Fitting a nanobody to a DUF2141 domain from Carboxylicivirga

A protein surface that mixes greasy side chains with charged and polar ones poses an awkward problem. A binder gains by covering the greasy parts, but in doing so it displaces water from their polar neighbours, which then need new hydrogen-bond partners. The site here, on a DUF2141 domain-containing protein from Carboxylicivirga, is such a mixture, laid out mostly along strands and a loop.

The target sequence is: METVILSAKNRNEYVELTTGVKLVTIEVSRQNCKDVLLEVVDEQGQSKGKPLEKWLPQIKAKNIAGLRFMMNDFSTKPIEIKLTWK

The starting binder is a nanobody of 117 residues: DVQLVESGGGVVQPGGSLRLSCVASGYPFSKLAMGWYRQAPGKEREKVAHIYNEEFIAYADSAKGRFTISRDESKNTVYLQMNSLRPEDTAAYYCRAYAFRRNTEYWGQGTLVTVSS

Here is the predicted structure of the unmutated complex.
């Protein structure tokens, strides 16, 4: 399990996953997920970005290499995101 | 390196419209989060609009309902359509790009918008 914390002073995080990940489970408050973009990066370096709420509650893909989180430029409240993957 | 070139500024009357453009080069455009900022004389630079893609767009309160940000992937260009312009919109408008994989922001040189009678 990994926890990502975004705030006004730390608006961007990248989480590199272990090899062969196909499933990521995401726990975050629904109210807080509207202000976060999540970009899912595959092992070939291709990526797809959508609002975090569109990924909930799980990401299923062929190969997931990393997750990039970006907080909305206008948001000021801290956001905590809990991740579990396999 | 990443270069941003703004255009489309000018002088317009109150109630008029302008469309600003910003062409990005030196980095894959799809991997840039784009935005528009502005700075009036004697004031701090302020956020106007932000776009990553069509599903992740945000506006400052002063811009909502009047300004529209958009991007064209085929032209590596972000736009700011400004309608119902007011004298208080007078400012230098700056394009901002954020490269997520570099954790780095880039700025254009700005384009001047003047709204006056």
């Amino acid at each position: 399990m990994e926890t990502v914390i975004l705030s006004a002073k730390n608006r961007n995080e990248y989480v590199e996953l272990t090899t062969g990940v196909k499933l990521v489970t995401i726990e975050v408050s629904r109210q807080n997920c509207k202000d976060v973009l999540l970009e899912v990066v595959d092992e070939q370096g291709q990526s797809k970005g959508k609002p975090l709420e569109k990924w909930l509650p799980q990401i299923k893909a062929k190969n997931i290499a990393g997750l990039r989180f970006m907080m909305n430029d206008f948001s000021t409240k801290p956001i905590e995101i809990k991740l579990t993957w396999k | 390196d990443v270069q941003l070139v703004e255009s489309g500024g000018g002088v317009v009357q109150p109630g008029g419209s302008l469309r600003l453009s910003c062409v990005a080069s030196g980095y894959p455009f799809s991997k840039l989060a784009m935005g528009w900022y502005r700075q009036a004389p004697g004031k701090e630079r302020e956020k106007v609009a932000h776009i990553y893609n069509e599903e992740f767009i945000a506006y400052a309160d002063s811009a909502k309902g009047r300004f529209t940000i958009s991007r064209d992937e085929s032209k590596n260009t972000v736009y700011l359509q400004m309608n119902s312009l007011r004298p208080e919109d007078t400012a230098a408008y700056y394009c901002r790009a954020y490269a997520f994989r570099r954790n780095t922001e880039y700025w254009g040189q700005g384009t001047l918008v003047t709204v006056s009678s």

Every structure and outcome here comes from a prediction model, and nothing has been measured at the bench. Residues are numbered sequentially along each chain, with no antibody numbering scheme. Each variant is built on and compared with the best design so far, called the template. The first template is the starting nanobody, which the model cannot place on the target with confidence.

What happens with F100L and R101K, side by side in CDR3? The variant ranks better and becomes the template. There is now a credible complex, in which the binder's Leu100 rests against the target's Arg68 and Met70, and its Lys101 also lies along Arg68. Leucine is a natural partner for methionine and for the hydrocarbon stem of arginine, and may fit where a rigid ring does not. With no earlier pose to compare, and both mutations arriving together, neither can claim the credit.

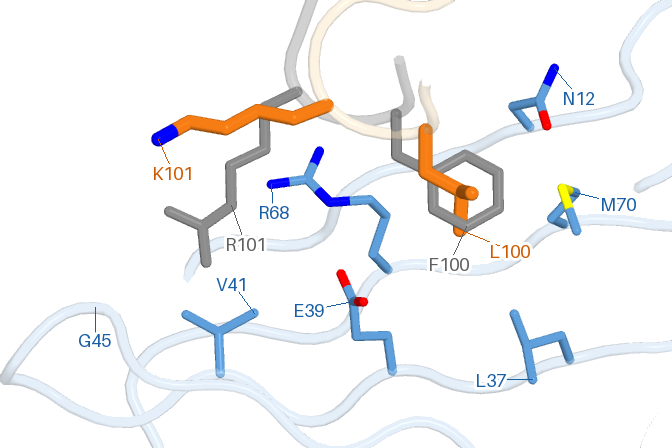
F100L and R101K near the target's Arg68 and Met70, with old side chains in gray, new ones in orange and target residues in blue. In every panel, a dashed line is a polar contact in that particular model; the discussion ignores those that don't recur across predictions.

How does CDR2 take E55W and F56Y? The pair ranks far worse, and the model can no longer settle on a pose. In the template, the binder's Glu55 leans on the target's Pro51, while its Phe56 sits among Asp35, Val36, Leu37, Pro51 and Asn72. Tryptophan may be too bulky for the first spot, or tyrosine may push a hydroxyl into the second without finding it a partner.

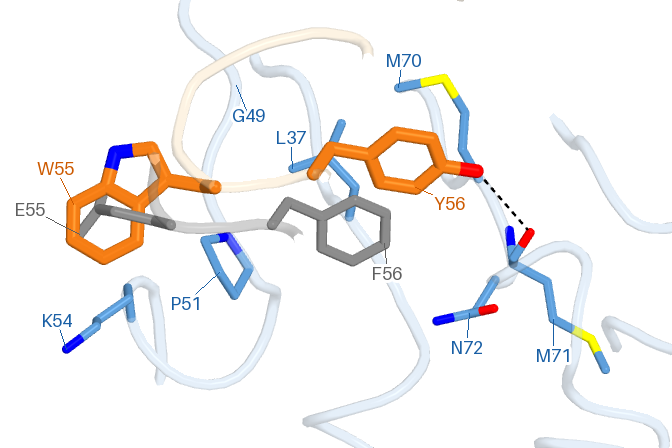
E55W and F56Y, with the target's Leu37, Pro51, Lys54 and Asn72.

What about Y52N, also in CDR2? It ranks far worse, with no dependable pose. The binder's Tyr52 does two jobs, laying its ring against the target's Leu37 and Gly49 and hydrogen-bonding to Glu39. Asparagine can form hydrogen bonds too, but it is much shorter and has no ring, so it probably can neither cover the leucine nor reach the glutamate.

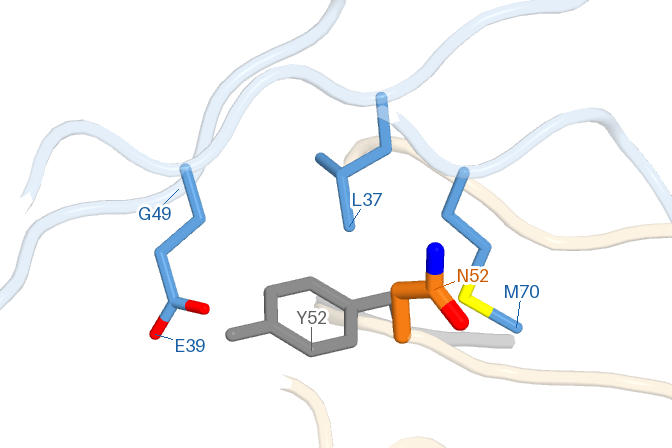
Y52N, with the target's Leu37, Glu39 and Gly49.

And the same amide two places earlier, H50N? The ranking hardly moves, so the template keeps histidine. The binder's His50 presses against the target's Asn72 and Asp73 and hydrogen-bonds to the backbone of Asp73, whereas Asn50 only grazes those residues and Phe74. The contacts alone would suggest a setback, so this hydrogen bond appears dispensable here.

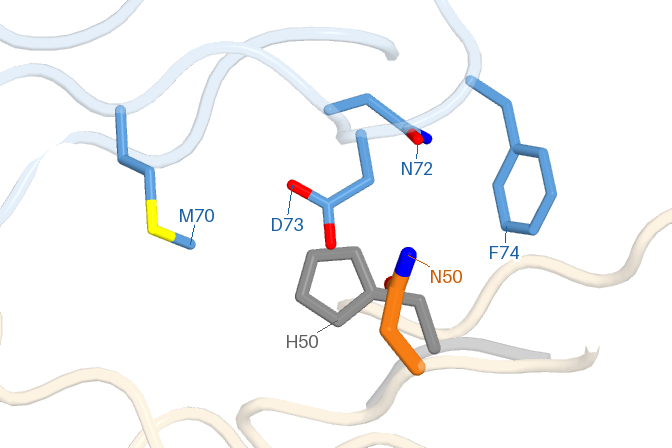
H50N beside the target's Asn72, Asp73 and Phe74.

What comes of K31V in CDR1 together with Y59F in CDR2? This variant ranks worse, and its placement becomes uncertain. The binder's Lys31 hydrogen-bonds to the target's Ser47, which a valine side chain cannot do, while its Tyr59 only brushes Phe74. The lysine looks like the likelier loss, though the two mutations are not separated.

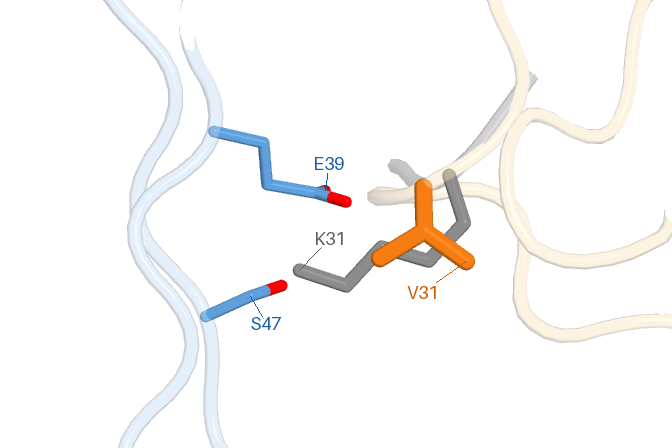
K31V, with the target's Glu39 and Ser47.

How does F56Y fare when paired with L100V? Far worse than the template, and again without a trustworthy pose. Valine is shorter than leucine and may fall short of the target's Arg68 and Met70. Tyrosine, meanwhile, adds a hydroxyl to a ring already surrounded by target residues, including the nonpolar Val36, Leu37 and Pro51. Both variants carrying it do badly, which casts suspicion on the hydroxyl, but each has a second mutation.

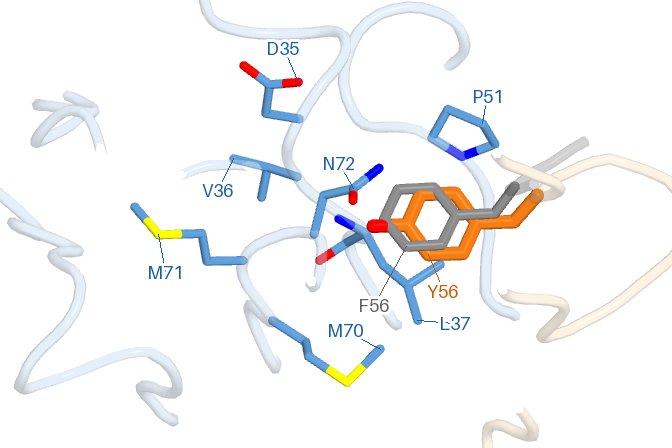
F56Y among the target's Asp35, Val36, Leu37, Pro51 and Asn72.

What does A58F do in CDR2? It ranks better, and Phe58 is carried forward. The binder's alanine touches only the target's Phe74, while the new ring reaches Asn72 as well. A hydrogen bond from the binder's framework Lys47 to the backbone of Asp73 disappears, yet the variant still comes out ahead. The likely reason is that a broad aromatic side chain covers this loop more fully than a methyl group can.

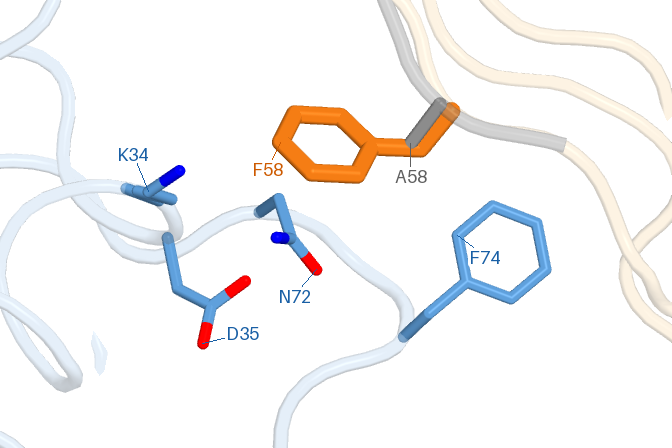
A58F next to the target's Asn72 and Phe74.

Do F56W and L100I change the picture? They rank about level with the template, which stays. Compared with phenylalanine, the binder's Trp56 picks up the target's Pro51 and Met71 but leaves Asp35. Ile100 keeps Arg68 and Met70 and adds a backbone hydrogen bond to Asn12. Elsewhere, the binder's Ala33 loses Met70, and its His50 loses both Asn72 and the bond to Asp73. Its Lys47 regains the Asp73 backbone but sits near the target's Arg11, a like charge. Gains and losses may simply cancel.

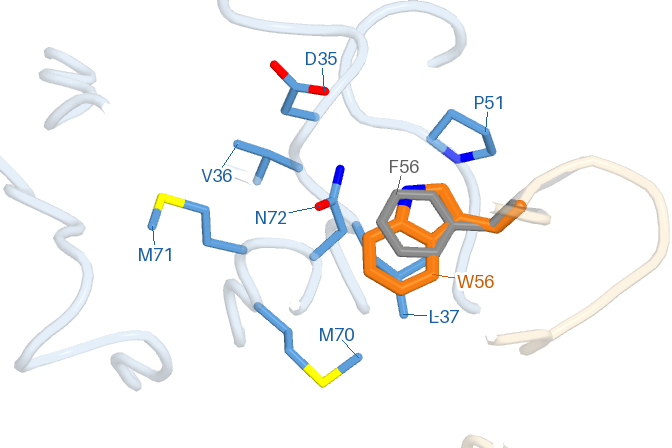
F56W, with the target's Val36, Leu37, Pro51, Met70, Met71 and Asn72.

What if L100I comes with Y52F instead? The result ranks worse. Ile100 touches the same target residues as leucine, Arg68 and Met70, but the binder's Phe52 keeps only Leu37, giving up Gly49 and the hydrogen bond to Glu39. As before, Lys47 bonds to the Asp73 backbone in place of His50 and approaches the target's Arg11. The missing hydroxyl is a plausible cause, although isoleucine may contribute.

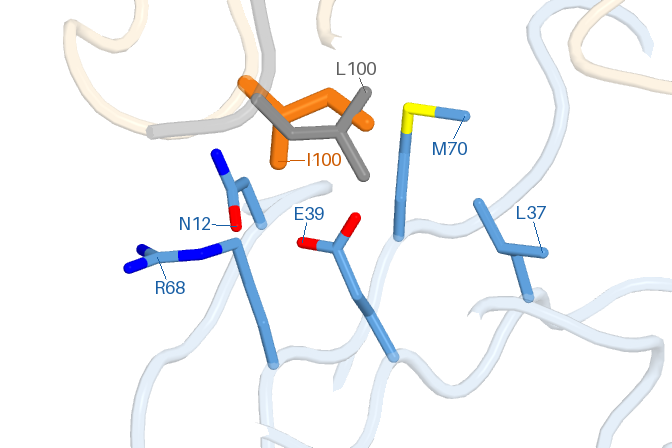
L100I near the target's Asn12, Arg68 and Met70.

And Y52F alongside E54A? This too ranks worse. The binder's position 54, in CDR2, makes no lasting contact with the target as either glutamate or alanine. Phe52 again holds only the target's Leu37, and the binder's Lys31 loses its hydrogen bond to the backbone of Ser47. Suspicion falls on the hydroxyl once more, since without it the target's Glu39 carboxylate is denied a good hydrogen-bond donor.

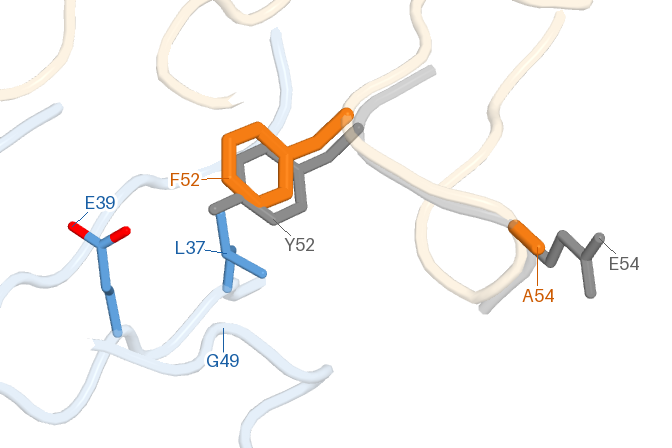
Y52F and E54A, with the target's Leu37, Glu39 and Gly49.

What follows from Y52N and F56V together? The variant ranks far worse and cannot be placed reliably. In this template both binder rings lie on the target's Leu37, with Tyr52 extending toward Gly49 and Glu39, and Phe56 toward Asp35, Val36, Met70 and Asn72. Shrinking both presumably uncovers much of the hydrophobic patch. Y52N does badly on its own, however, so little can be concluded about valine.

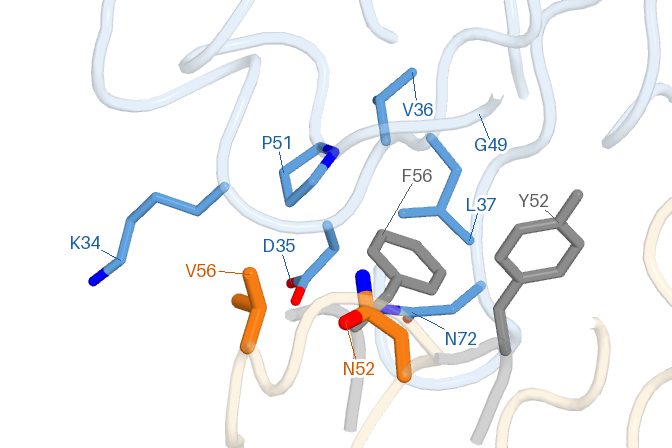
Y52N and F56V, with the target's Val36, Leu37, Gly49 and Pro51.

How do E55D and F58K compare? They rank far worse, leaving no convincing pose. Here the binder's Glu55 touches the target's Pro51 and forms a salt bridge with Lys54, and aspartate offers the same charge with less reach. Lysine at 58 replaces the ring on the target's Asn72 and Phe74 with a flexible, charged chain that is costly to shield from water. Either could be responsible.

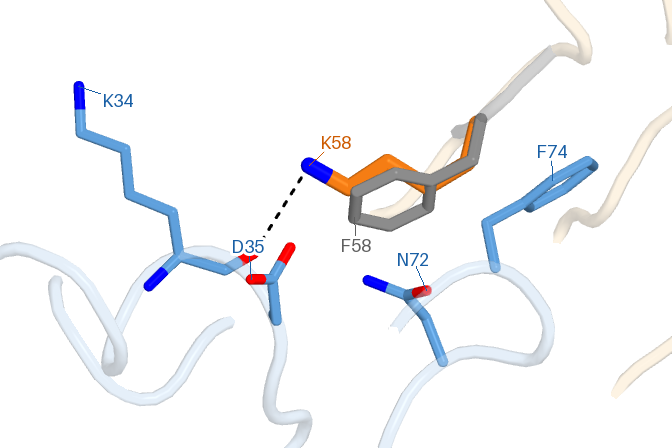
F58K, with the target's Lys34, Asp35, Asn72 and Phe74.

What happens when A33L in CDR1 accompanies F56W? The variant ranks far better, and both mutations enter the template. The binder's Trp56 covers the target's Asp35, Val36, Leu37, Pro51 and Asn72, and it hydrogen-bonds to the backbone of Lys34, something the indole NH allows and a phenyl ring does not. In CDR3, Leu100 gains a backbone hydrogen bond to the target's Asn12, and Asn103 settles against the same residue, while the Glu55 salt bridge is lost. Leu33 touches the target's Met70 more lightly than alanine did, so its contacts do not explain the gain. Since tryptophan made no headway with Ala33 and Ile100, its benefit may depend on its surroundings.

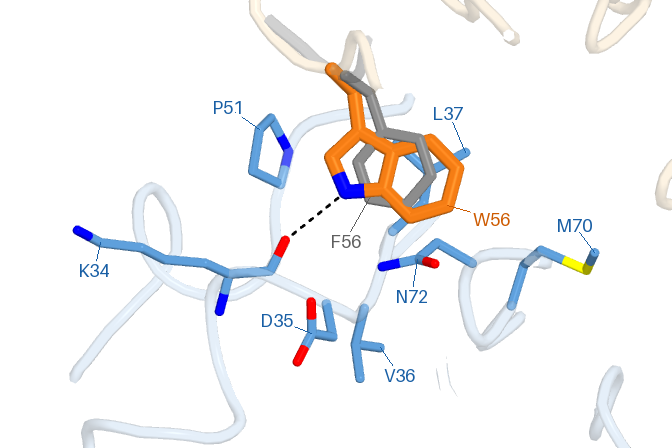
F56W, with the target's Lys34, Asp35, Val36, Leu37, Pro51 and Asn72.

Does E54A matter by itself? It ranks essentially the same, and the template keeps glutamate. Neither side chain engages the target in any steady way. That supports reading the earlier setback with Y52F and E54A as mainly an effect of position 52.

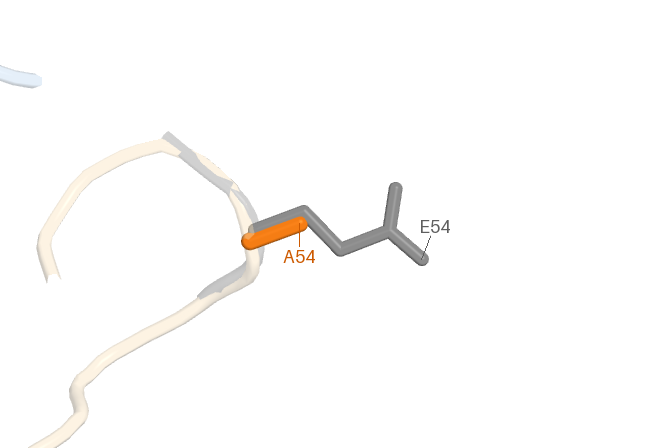
E54A, with no target residue close enough to be drawn.

What about Y52F with A99D in CDR3? The ranking is worse. The binder's Phe52 now keeps both Leu37 and Gly49 on the target but still lacks the bond to Glu39, and position 99 has no regular contact before or after. The Glu55 salt bridge returns, while Leu100 and Asn103 let go of the target's Asn12. Aspartate could be disturbing CDR3, but the lost Glu39 bond is common to every Y52F variant so far.

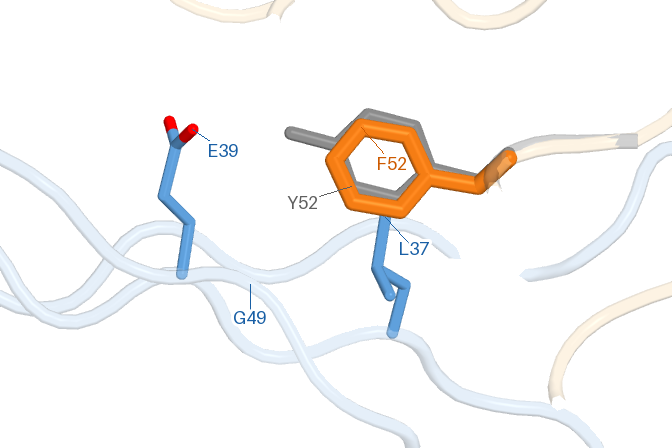
Y52F beside the target's Leu37, Glu39 and Gly49.

How does the template respond to H50S and L100Q? It ranks far worse with them. The binder's Ser50 only skims the target's Asp73 and Phe74, losing Asn72 and the backbone bond that histidine makes. Gln100 looks well connected, touching Asn12, Arg68 and Met70 and bonding to the backbone of Phe69, though leucine's backbone bond to Asn12 is gone. Among other shifts, the binder's Tyr37 loses its hydrogen bond to Asp73, Tyr52 slips off Gly49, and the Glu55 salt bridge reappears. Serine may be too small where asparagine sufficed, or glutamine too polar for Met70. Either way, new contacts do not guarantee a better ranking.

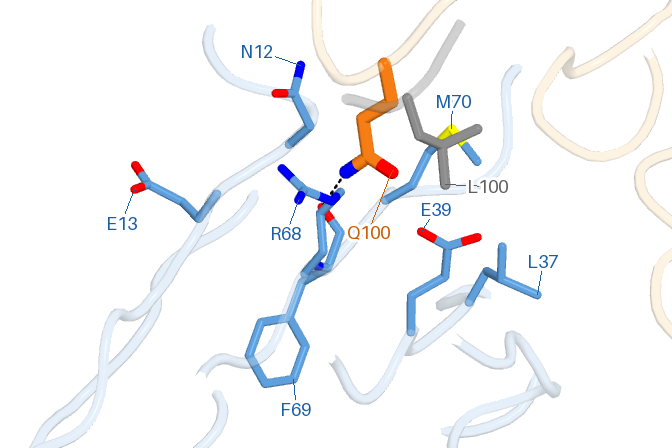
L100Q, with the target's Asn12, Arg68, Phe69 and Met70.

What is the effect of W56H with L100Y? This pair ranks far worse, and the pose is no longer well defined. Histidine retains a ring NH but offers much less nonpolar surface than tryptophan to the target's Val36, Leu37 and Pro51. Tyrosine puts an aromatic ring back at the binder's position 100, as in the starting design, and may crowd the spot beside Met70. The blame cannot be divided.

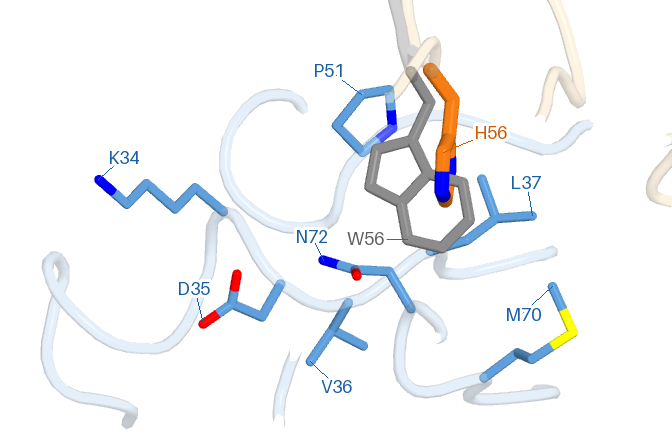
W56H among the target's Lys34, Val36, Leu37, Pro51 and Asn72.

What does W56F do alone, with Leu33 left in place? It ranks worse. The smaller ring gains the target's Met70 but loses Pro51 and the hydrogen bond to the Lys34 backbone. The binder's Phe58 picks up Asp35, yet its His50 loses the bond to Asp73, Tyr98 leaves Met70, and Leu100 loses the bond to Asn12. This isolates a contribution from tryptophan in this template, probably through both its local fit and the way it seats the other loops.

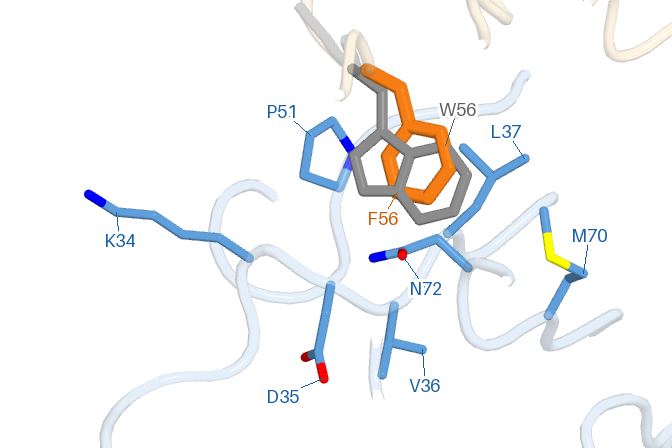
W56F, with the target's Lys34, Leu37, Pro51, Met70 and Asn72.

And Y52F combined with W56F? The variant ranks far worse. The contacts change just as they do for W56F alone, except that the binder's Phe52, still lying on the target's Leu37 and Gly49, also gives up the bond to Glu39. The steeper fall is good evidence that the tyrosine hydroxyl matters in its own right.

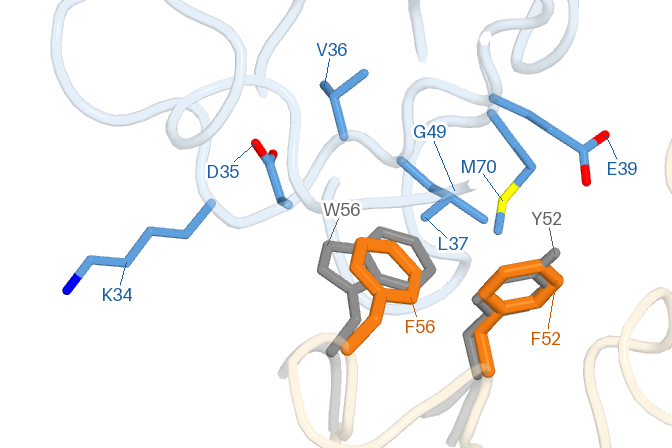
Y52F and W56F, with the target's Lys34, Leu37, Glu39 and Gly49.

The best design overall is the template formed by adding A33L and F56W to the earlier F100L, R101K and A58F. It ranks far better than the start and has a confidently predicted interface.

Its sequence is: DVQLVESGGGVVQPGGSLRLSCVASGYPFSKLLMGWYRQAPGKEREKVAHIYNEEWIFYADSAKGRFTISRDESKNTVYLQMNSLRPEDTAAYYCRAYALKRNTEYWGQGTLVTVSS

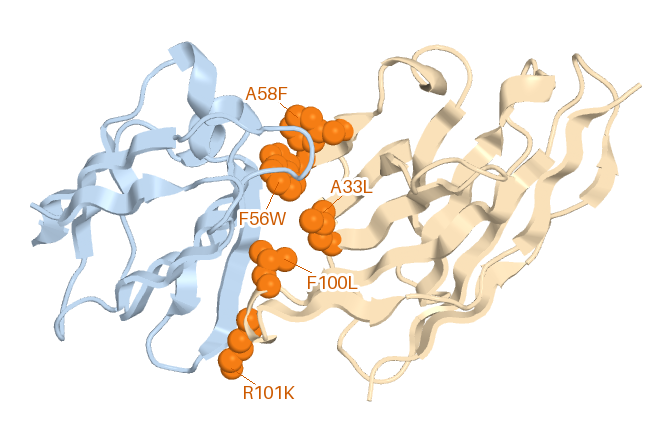
The whole final complex, with the target in pale blue, the binder in pale orange and the side chains that differ from the start as orange spheres.

What, then, does this target want from a binder? The predictions favor a set of CDR2 aromatics that cover its greasy surface and satisfy the polar groups at the edges. Position 52 is best as tyrosine, with the ring on the target's Leu37 and the hydroxyl on Glu39. Position 56 is best as tryptophan, at least alongside Leu33, spanning Val36, Leu37 and Pro51 and bonding to the Lys34 backbone. At 58, phenylalanine is preferred to alanine for covering Asn72 and Phe74.

Around this core, the modelled interface uses the binder's Lys31 to bond with the target's Ser47, its Tyr37 and Arg96 to engage Asp73, and its Tyr98 and Leu100 to hold Asn12 and Met70, with Lys101 along Arg68. A mid-sized aliphatic side chain looks safest at 100, though that position is never changed alone. There is some freedom at 54, which tolerates alanine, and at 50, which tolerates asparagine in an early template.

The predictions argue most clearly against removing the hydroxyl or the ring at 52 and against shrinking the ring at 56. More tentatively, because the evidence comes from paired mutations, they discourage tyrosine at 56, lysine at 58, serine at 50, replacing Lys31 or Glu55, and short, polar or aromatic side chains at 100.